Designing a nanobody against an HMA domain-containing protein from Clostridia

Target sequence: MSSEFRSWRVGGLDSNASRDHLQNSLQEMRSVNDVKVNISERAVSFSFNPEVVSENFIKHTINTLGYSVQENLTKE

Starting nanobody, numbered sequentially rather than by an antibody scheme: QVQLVESGGGLVQAGGSLRLSCAASGSPFGSSTIGWYRQAPGKQRELVAAIIGGDIPPYADSVKGRFTLSRDNAKNTVYLQMNSLKPEDTAVYYCNVLQKDGYWGQGTQVTVSS

The predicted pose of the binder on its target:
């Protein structure tokens, strides 16, 4: 199965509650895996299958949850 | 458990329109995290549109501007209005919760002829 990785800086990660909320919400999504939210870096990382869900869909989901996707931190 | 039943598929010529329905049986929709997926032969299910909280439902780039999601809470139903259909939209369409623990229904076949 194909798998891609993204790491993004995310606005709104201000507390352990916001970290847990974003972590749990993304971890429950189909085809989004290995979710890690790092509050000190204000970053989220995850893997996904681009044949099933586009990264733009995941970005919109994060925005709808109340966070803002800011900087692409993905190391290529 | 909420069971979701898809309907409204059919055969349509390119440029045509169809409206798909996703009806919940048993219980009303709980949270508002319902998505429409499609699966063409030999491909995996692809998320094309979703109702996630907020003002504007996300859409896949391939359907943006042509597909519109709406919800009728009185009928406990989510609709996918598909306009300007193309042959590449041919697939079995499924609705499901976005969470991993949802169950797939039988889907509804959409066939767009050229």
């Amino acid at each position: 199965m194909s798998s891609e990785f993204r790491s993004w800086r995310v606005g709104g990660l201000d507390s352990n509650a916001s970290r847990d909320h974003l972590q749990n919400s993304l971890q429950e999504m189909r085809s989004v895996n290995d979710v890690k939210v790092n509050i000190s870096e204000r970053a989220v990382s995850f893997s996904f299958n681009p044949e099933v869900v586009s990264e733009n869909f995941i970005k919109h989901t994060i925005n709808t949850l109340g966070y803002s996707v800011q900087e692409n931190l993905t190391k290529e | 458990q909420v069971q979701l039943v898809e309907s409204g598929g059919g055969l349509v010529q390119a440029g045509g329109s169809l409206r798909l329905s996703c009806a919940a049986s048993g219980s009303p929709f709980g949270s508002s995290t319902i998505g429409w997926y499609r699966q063409a032969p030999g491909k995996q299910r692809e998320l094309v549109a979703a109702i996630i909280g907020g003002d504007i439902p996300p859409y896949a780039d391939s359907v943006k501007g042509r597909f519109t999601l709406s919800r009728d809470n009185a009928k406990n139903t989510v609709y996918l209005q598909m306009n300007s259909l193309k042959p590449e939209d041919t697939a079995v369409y499924y609705c499901n919760v976005l969470q991993k623990d949802g169950y797939w229904g039988q889907g509804t076949q959409v066939t767009v002829s050229s």

All structures here are predicted, and every verdict on binding is computed from them rather than measured.

1. Q: The binder's G53 and Y59, both in CDR2, graze target T64 and F57 respectively. True or false: with G53->A and Y59->K, predicted binding falls below that of the starting sequence. A: True, and by a wide margin. No reliable pose emerges, so the start remains the parent sequence. Such light contacts do not explain so large a loss.

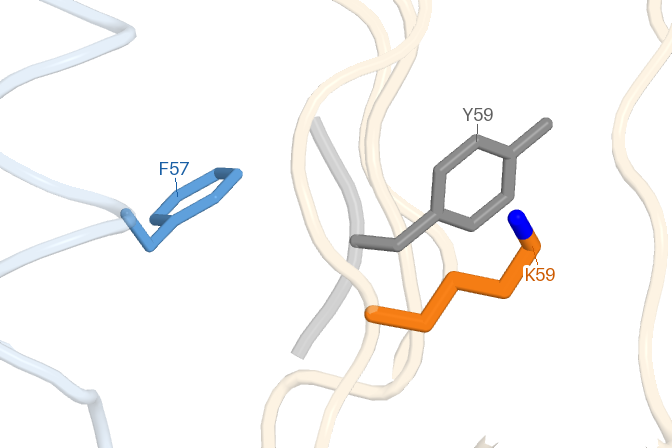
Y59->K beside target F57, with the old side chain gray, the new one orange and the target blue, as in all close-ups. These views use one predicted model apiece and draw its polar contacts as dashes; some don't hold up in repeat predictions, and the text doesn't count them.

2. Q: The binder's P58 rests on target F57 and H60. In CDR3, K100 lies along target E28, M29 and R30 and hydrogen-bonds to Q27, E28 and N33, while the G102 backbone bonds to target R30. Do P58->A, K100->S and G102->L help, hurt or leave predicted binding unchanged? A: They hurt badly and are dropped. The model cannot place the binder with confidence, perhaps because two contact regions are disturbed at once.

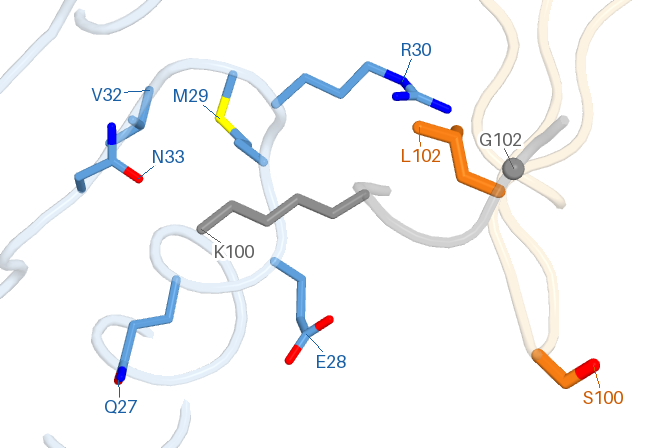
K100->S and G102->L overlaid on the parent's pose, near target Q27 to R30, V32 and N33.

3. Q: The binder's P58 sits on target F57 and H60, and the backbones of L98 and G102 bond to target R30. What is the expected effect of P58->L, L98->I and G102->D? A: They are expected to diminish binding greatly, and the parent sequence stays. There is no dependable pose to inspect, so the responsible swap is unknown.

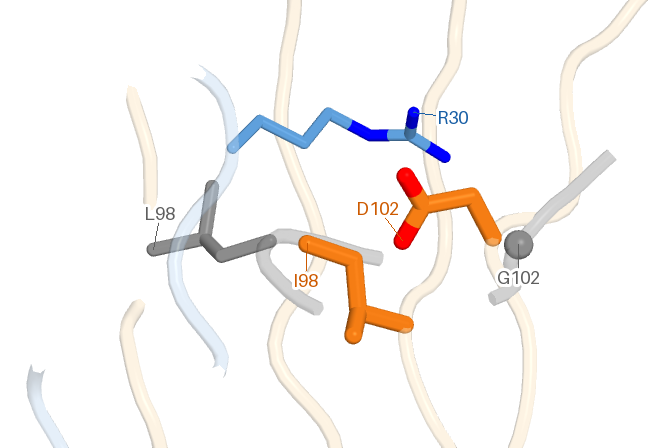
L98->I and G102->D overlaid on the parent's pose, near target R30.

4. Q: The binder's Y59 brushes target F57. In CDR3, N96 brushes target R30 and Y103 has no lasting contact. With Y59->M, N96->Y and Y103->L, is predicted binding tightened or loosened? A: Much loosened, with no trustworthy pose, so none is kept. The contacts give little explanation, though these residues may support the binder's own loops.

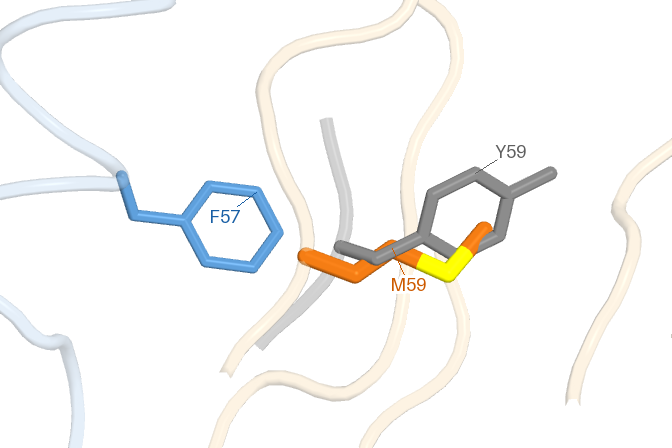
Y59->M overlaid on the parent's pose, near target F57.

5. Q: In CDR2, I52 packs against target T61, G53 grazes target T64, and P58 covers target F57 and H60. True or false: with I52->L, G53->S and P58->V, predicted binding falls below the parent's. A: False; it improves, and this variant becomes the parent sequence. V58 spans target F57, H60, T61 and T64, L52 moves to target T64, and S53 has no steady partner. The binder's I56 also meets target T64, and its D61 gains a hydrogen bond to target H60. Broader nonpolar coverage of this helix probably helps, though no swap can be credited alone.

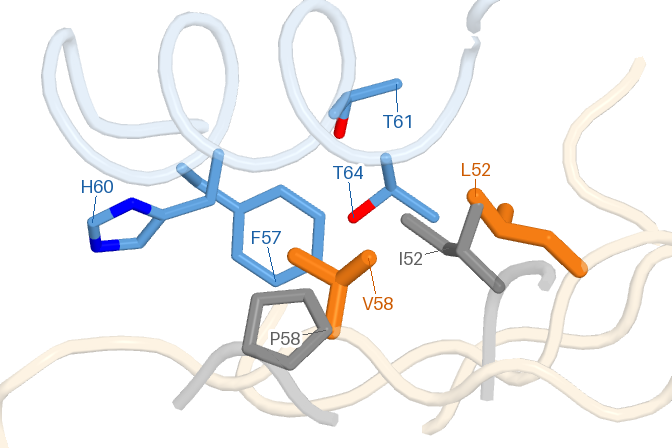
P58->V and I52->L with target F57, H60, T61 and T64.

6. Q: P28 and G30 in CDR1 and P57 in CDR2 make no steady contact. Q99 in CDR3 leans on target E28, and its backbone bonds to target R30. How would you rate P28->T, G30->S, P57->T and Q99->S for predicted binding? A: They help, and all are carried forward. S99 keeps the bond to target R30 and pairs backbone to backbone with target E28. The binder's T57 grazes target T64, while the CDR1 pair stays out of contact. A smaller residue at 99 may let the main chains approach more closely.

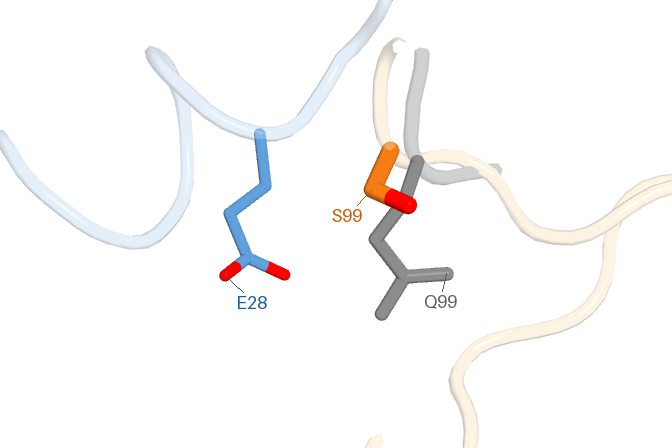
Q99->S beside target E28.

7. Q: T33 in CDR1 has no regular partner, and the binder's G102 now only skims target R30. What should we expect from T33->G and G102->E? A: Binding is expected to improve, and both join the parent sequence. G33 grazes target E28, while E102 makes no steady contact. The binder's L52 now packs against target S25 and E28, and its L47 against target V53. In exchange, binder Q44 loses target N49 and V52, and V58 loses target T64. Removing the side chain at 33 may make room for this shift.

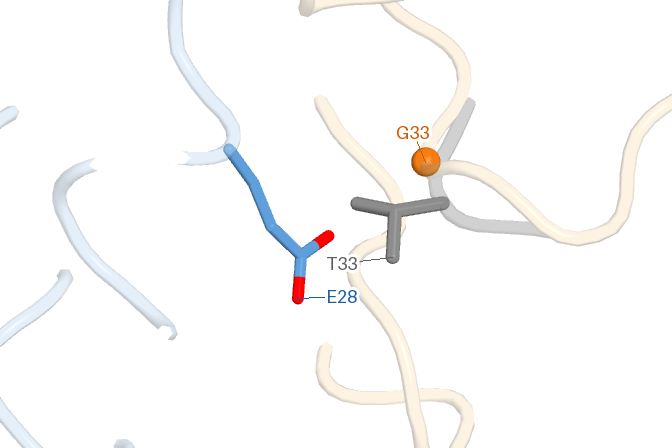
T33->G beside target E28.

8. Q: The binder's S31 has no steady contact, and K100 by now only brushes target R30. Do S31->T and K100->S tighten or loosen predicted binding? A: They tighten it, and both are kept. T31 stays out of contact, S100 still brushes target R30, and the binder's L47 loses target V53, none of which explains the gain. K100->S also appeared in variant 2, but with different companions and when the lysine was far more engaged.

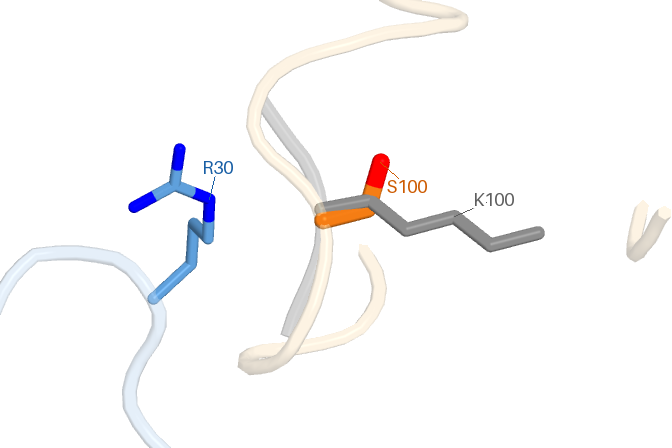
K100->S beside target R30.

9. Q: In CDR2, A50 rests on target F57, V58 covers target F57, H60 and T61, and Y59 skims target F57 and H60. The binder's L98 packs against target M29 and pairs with the R30 backbone. True or false: A50->G, V58->L, Y59->F and L98->H weaken predicted binding. A: True, severely, and all are discarded. No credible pose is found. Altering the nonpolar contacts with both target F57 and M29 may be too disruptive.

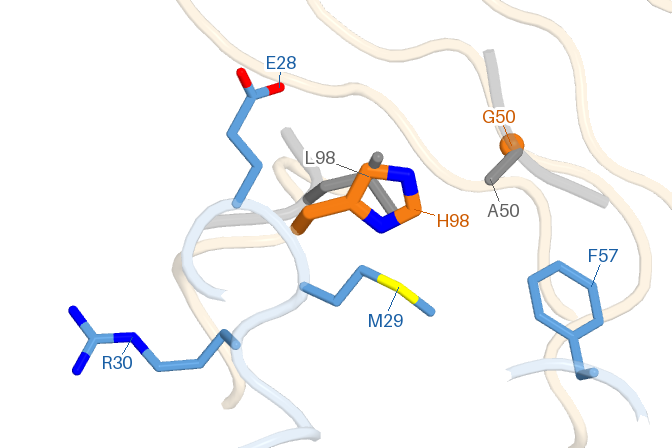
L98->H and A50->G with target E28, M29, R30 and F57.

10. Q: T31 and S32 in CDR1 have no steady partners, while V58 lies on target F57, H60 and T61. Are T31->S, S32->K and V58->P helpful, harmful or neutral in the prediction? A: Harmful, so the parent sequence stands. P58 keeps target F57 and T61 but loses H60, and the CDR1 pair remains out of contact. Reduced coverage of the helix is a plausible cause, although two of these swaps undo earlier changes and either could matter.

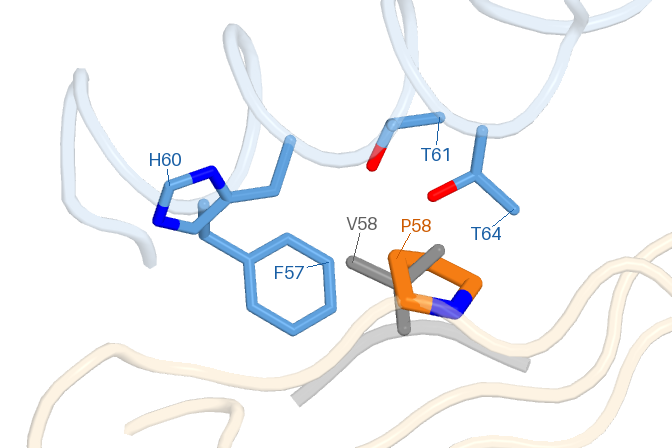
V58->P with target F57, H60, T61 and T64.

11. Q: The binder's A50 touches target F57, and its L98 sits against target M29 while bonding to the R30 backbone. What effect are A50->M and L98->Y expected to have? A: They are expected to diminish binding sharply, and neither is kept. The model settles on no reliable pose. Both side chains are larger than those they replace and may crowd the interface.

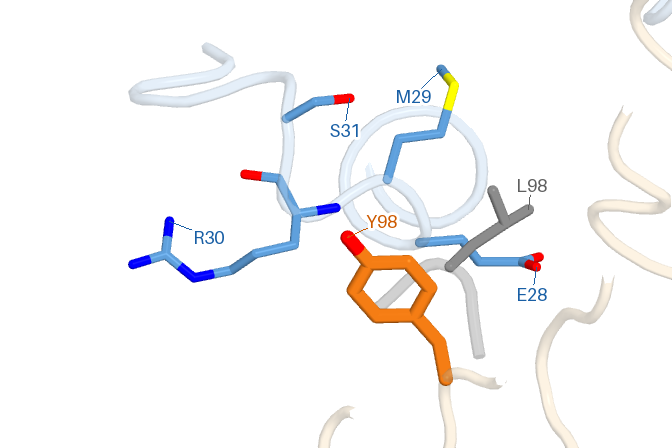
L98->Y overlaid on the parent's pose, near target E28, M29, R30 and S31.

12. Q: The binder's A50, V58 and, lightly, Y59 meet the target helix around F57, while L98 holds target M29 and R30. With A50->G, V58->I, Y59->N and L98->P, is predicted binding tighter or looser? A: Far looser, and the parent sequence is unchanged. The binder adopts a different pose, with P98 against target V53 and F57 and bonded to S54. I58 lies on target T61 and T64, N59 grazes target T64, and G50 loses contact. Proline has no backbone NH, which may disrupt the pairing with target R30.

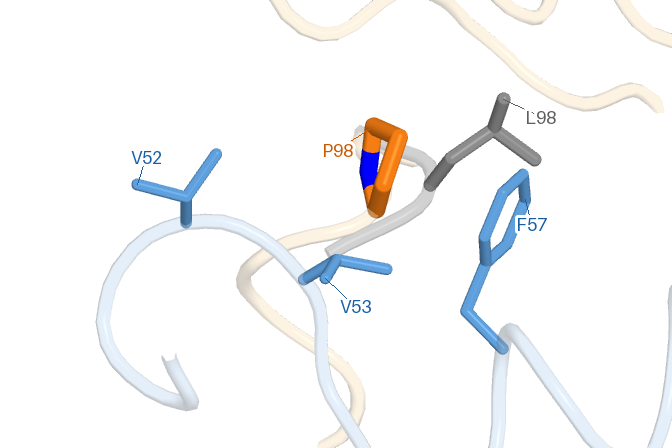
L98->P with the parent overlaid on the variant's pose, near target V52, V53 and F57.

13. Q: F29 and I34 in CDR1 and D55 in CDR2 have no lasting contact with the target. True or false: F29->I, I34->M and D55->G leave predicted binding weaker. A: False; it is stronger, and this variant becomes the parent sequence. The new residues make no steady contact either, but framework Q44 regains target V52. Any benefit is probably indirect, perhaps through loop shape.

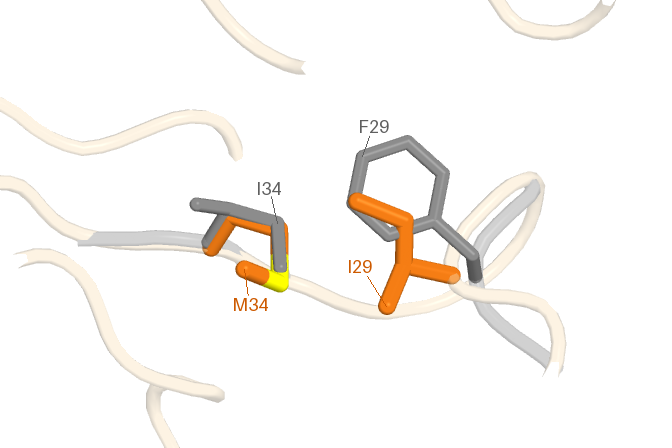
F29->I and I34->M, with no target residue close enough to draw.

14. Q: The binder's L52 packs against target S25 and E28, and L98 holds target M29 and R30. Its Y59 grazes target F57 and H60, and its S100 grazes target R30. How do L52->I, Y59->L, L98->I and S100->W rate for predicted binding? A: They hurt greatly and are dropped. I52 trades its partners for target T61. I98 keeps its contacts and adds target E28, L59 and W100 touch as lightly as their predecessors, and the binder's G33 backbone bonds to target E28. Losing the fit at 52 may outweigh these additions, but the swaps cannot be separated.

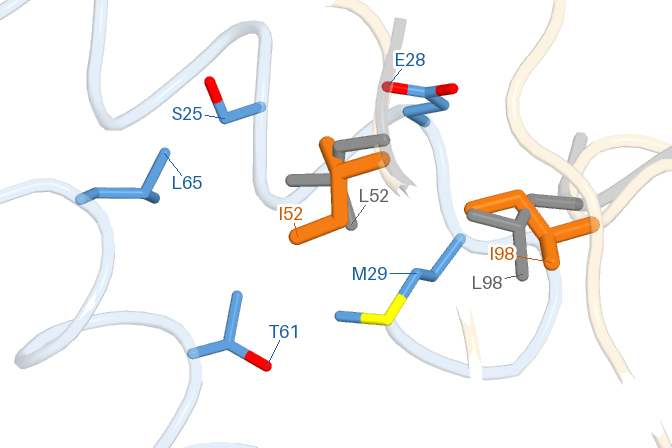
L52->I and L98->I with target S25, E28, M29, T61 and L65.

15. Q: The binder's T31 and S32 are out of contact, G33 skims target E28, and V58 covers target F57, H60 and T61. What is the expected result of T31->S, S32->K, G33->Y and V58->P? A: Binding is expected to fall steeply, so the parent sequence stays. P58 again loses target H60. Y33 packs against target E28, while the binder's L52 loses that residue and S53 loses its hydrogen bonds to it. Variant 10 fell less without G33->Y, suggesting that tyrosine displaces better partners, although the two parents differ.

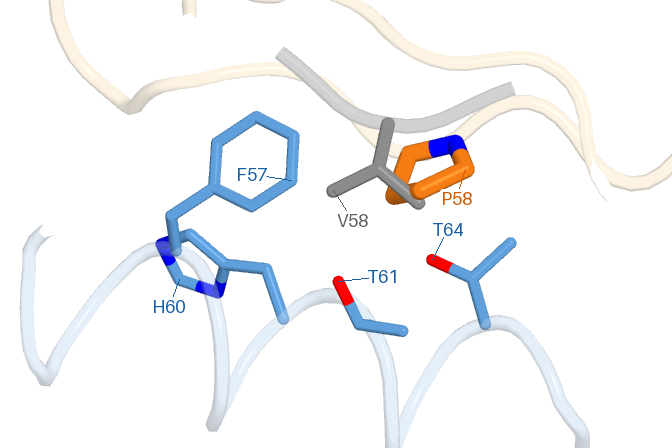
V58->P beside target F57, H60, T61 and T64.

16. Q: The binder's T31, S32 and E102 have no steady partners, and V58 rests on target F57, H60 and T61. Do T31->N, S32->K, V58->G and E102->K tighten or loosen predicted binding? A: They loosen it, and none is kept. G58 only skims target F57 and T61, the other new residues stay out of contact, and the binder's L52 gains target L65. Lost packing at 58 is a likely reason, though S32->K is also shared with variants 10 and 15.

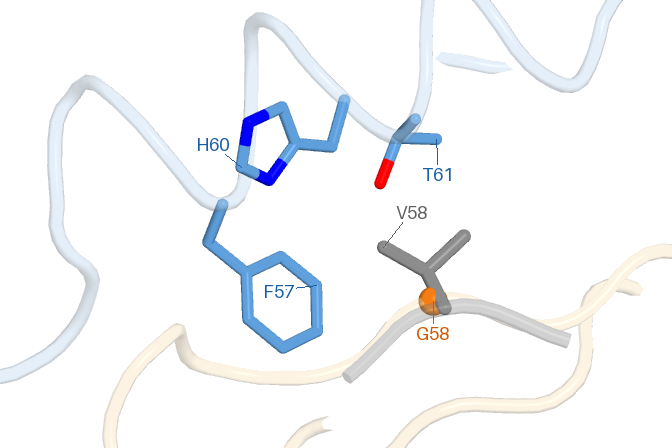
V58->G with target F57, H60 and T61.

The best design is variant 13, which also carries the swaps from variants 5 to 8. Its modelled interface is confident, and its predicted binding is far better than the start's.

Final sequence: QVQLVESGGGLVQAGGSLRLSCAASGSTISTSGMGWYRQAPGKQRELVAAILSGGITVYADSVKGRFTLSRDNAKNTVYLQMNSLKPEDTAVYYCNVLSSDEYWGQGTQVTVSS

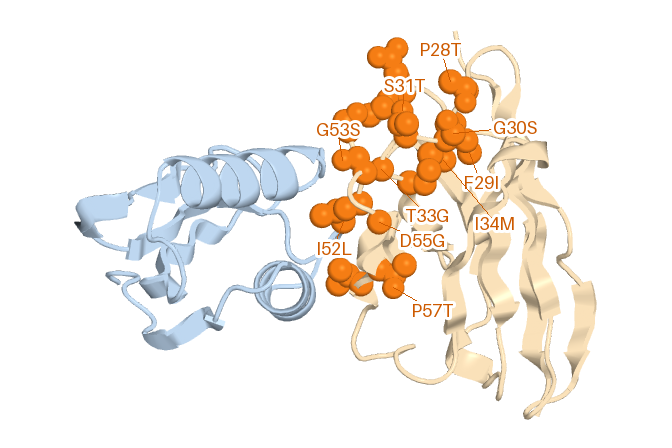
The final complex, with the target pale blue, the binder pale orange and side chains that differ from the start as orange spheres.

What does this target want? Along its helix from N56 to L65, the predictions favor compact nonpolar side chains. Binder L47 and A50 meet target F57, V58 covers target F57, H60 and T61, and I56 meets target T64 and L65. Binder D61 adds hydrogen bonds to target N56 and H60. In the neighboring target loop, E51 hydrogen-bonds to framework Q44, and V52 pairs with the L47 backbone.

Around target E28 to R30, the predictions favor close backbone pairing from binder L98 and S99, with the leucine against target M29 and acidic D101 forming a salt bridge to target R30. Glycine at binder position 33 appears to leave room for L52 to pack against target S25 and E28, and for the small, polar S53 to hydrogen-bond to E28.

The predictions argue against bulk at binder position 33, against replacing A50, Y59 or L98, and against moving away from L52 or V58. Every variant that changed Y59 fared far worse, despite its light contact. All swaps were made in groups, so these preferences are inferences about individual positions.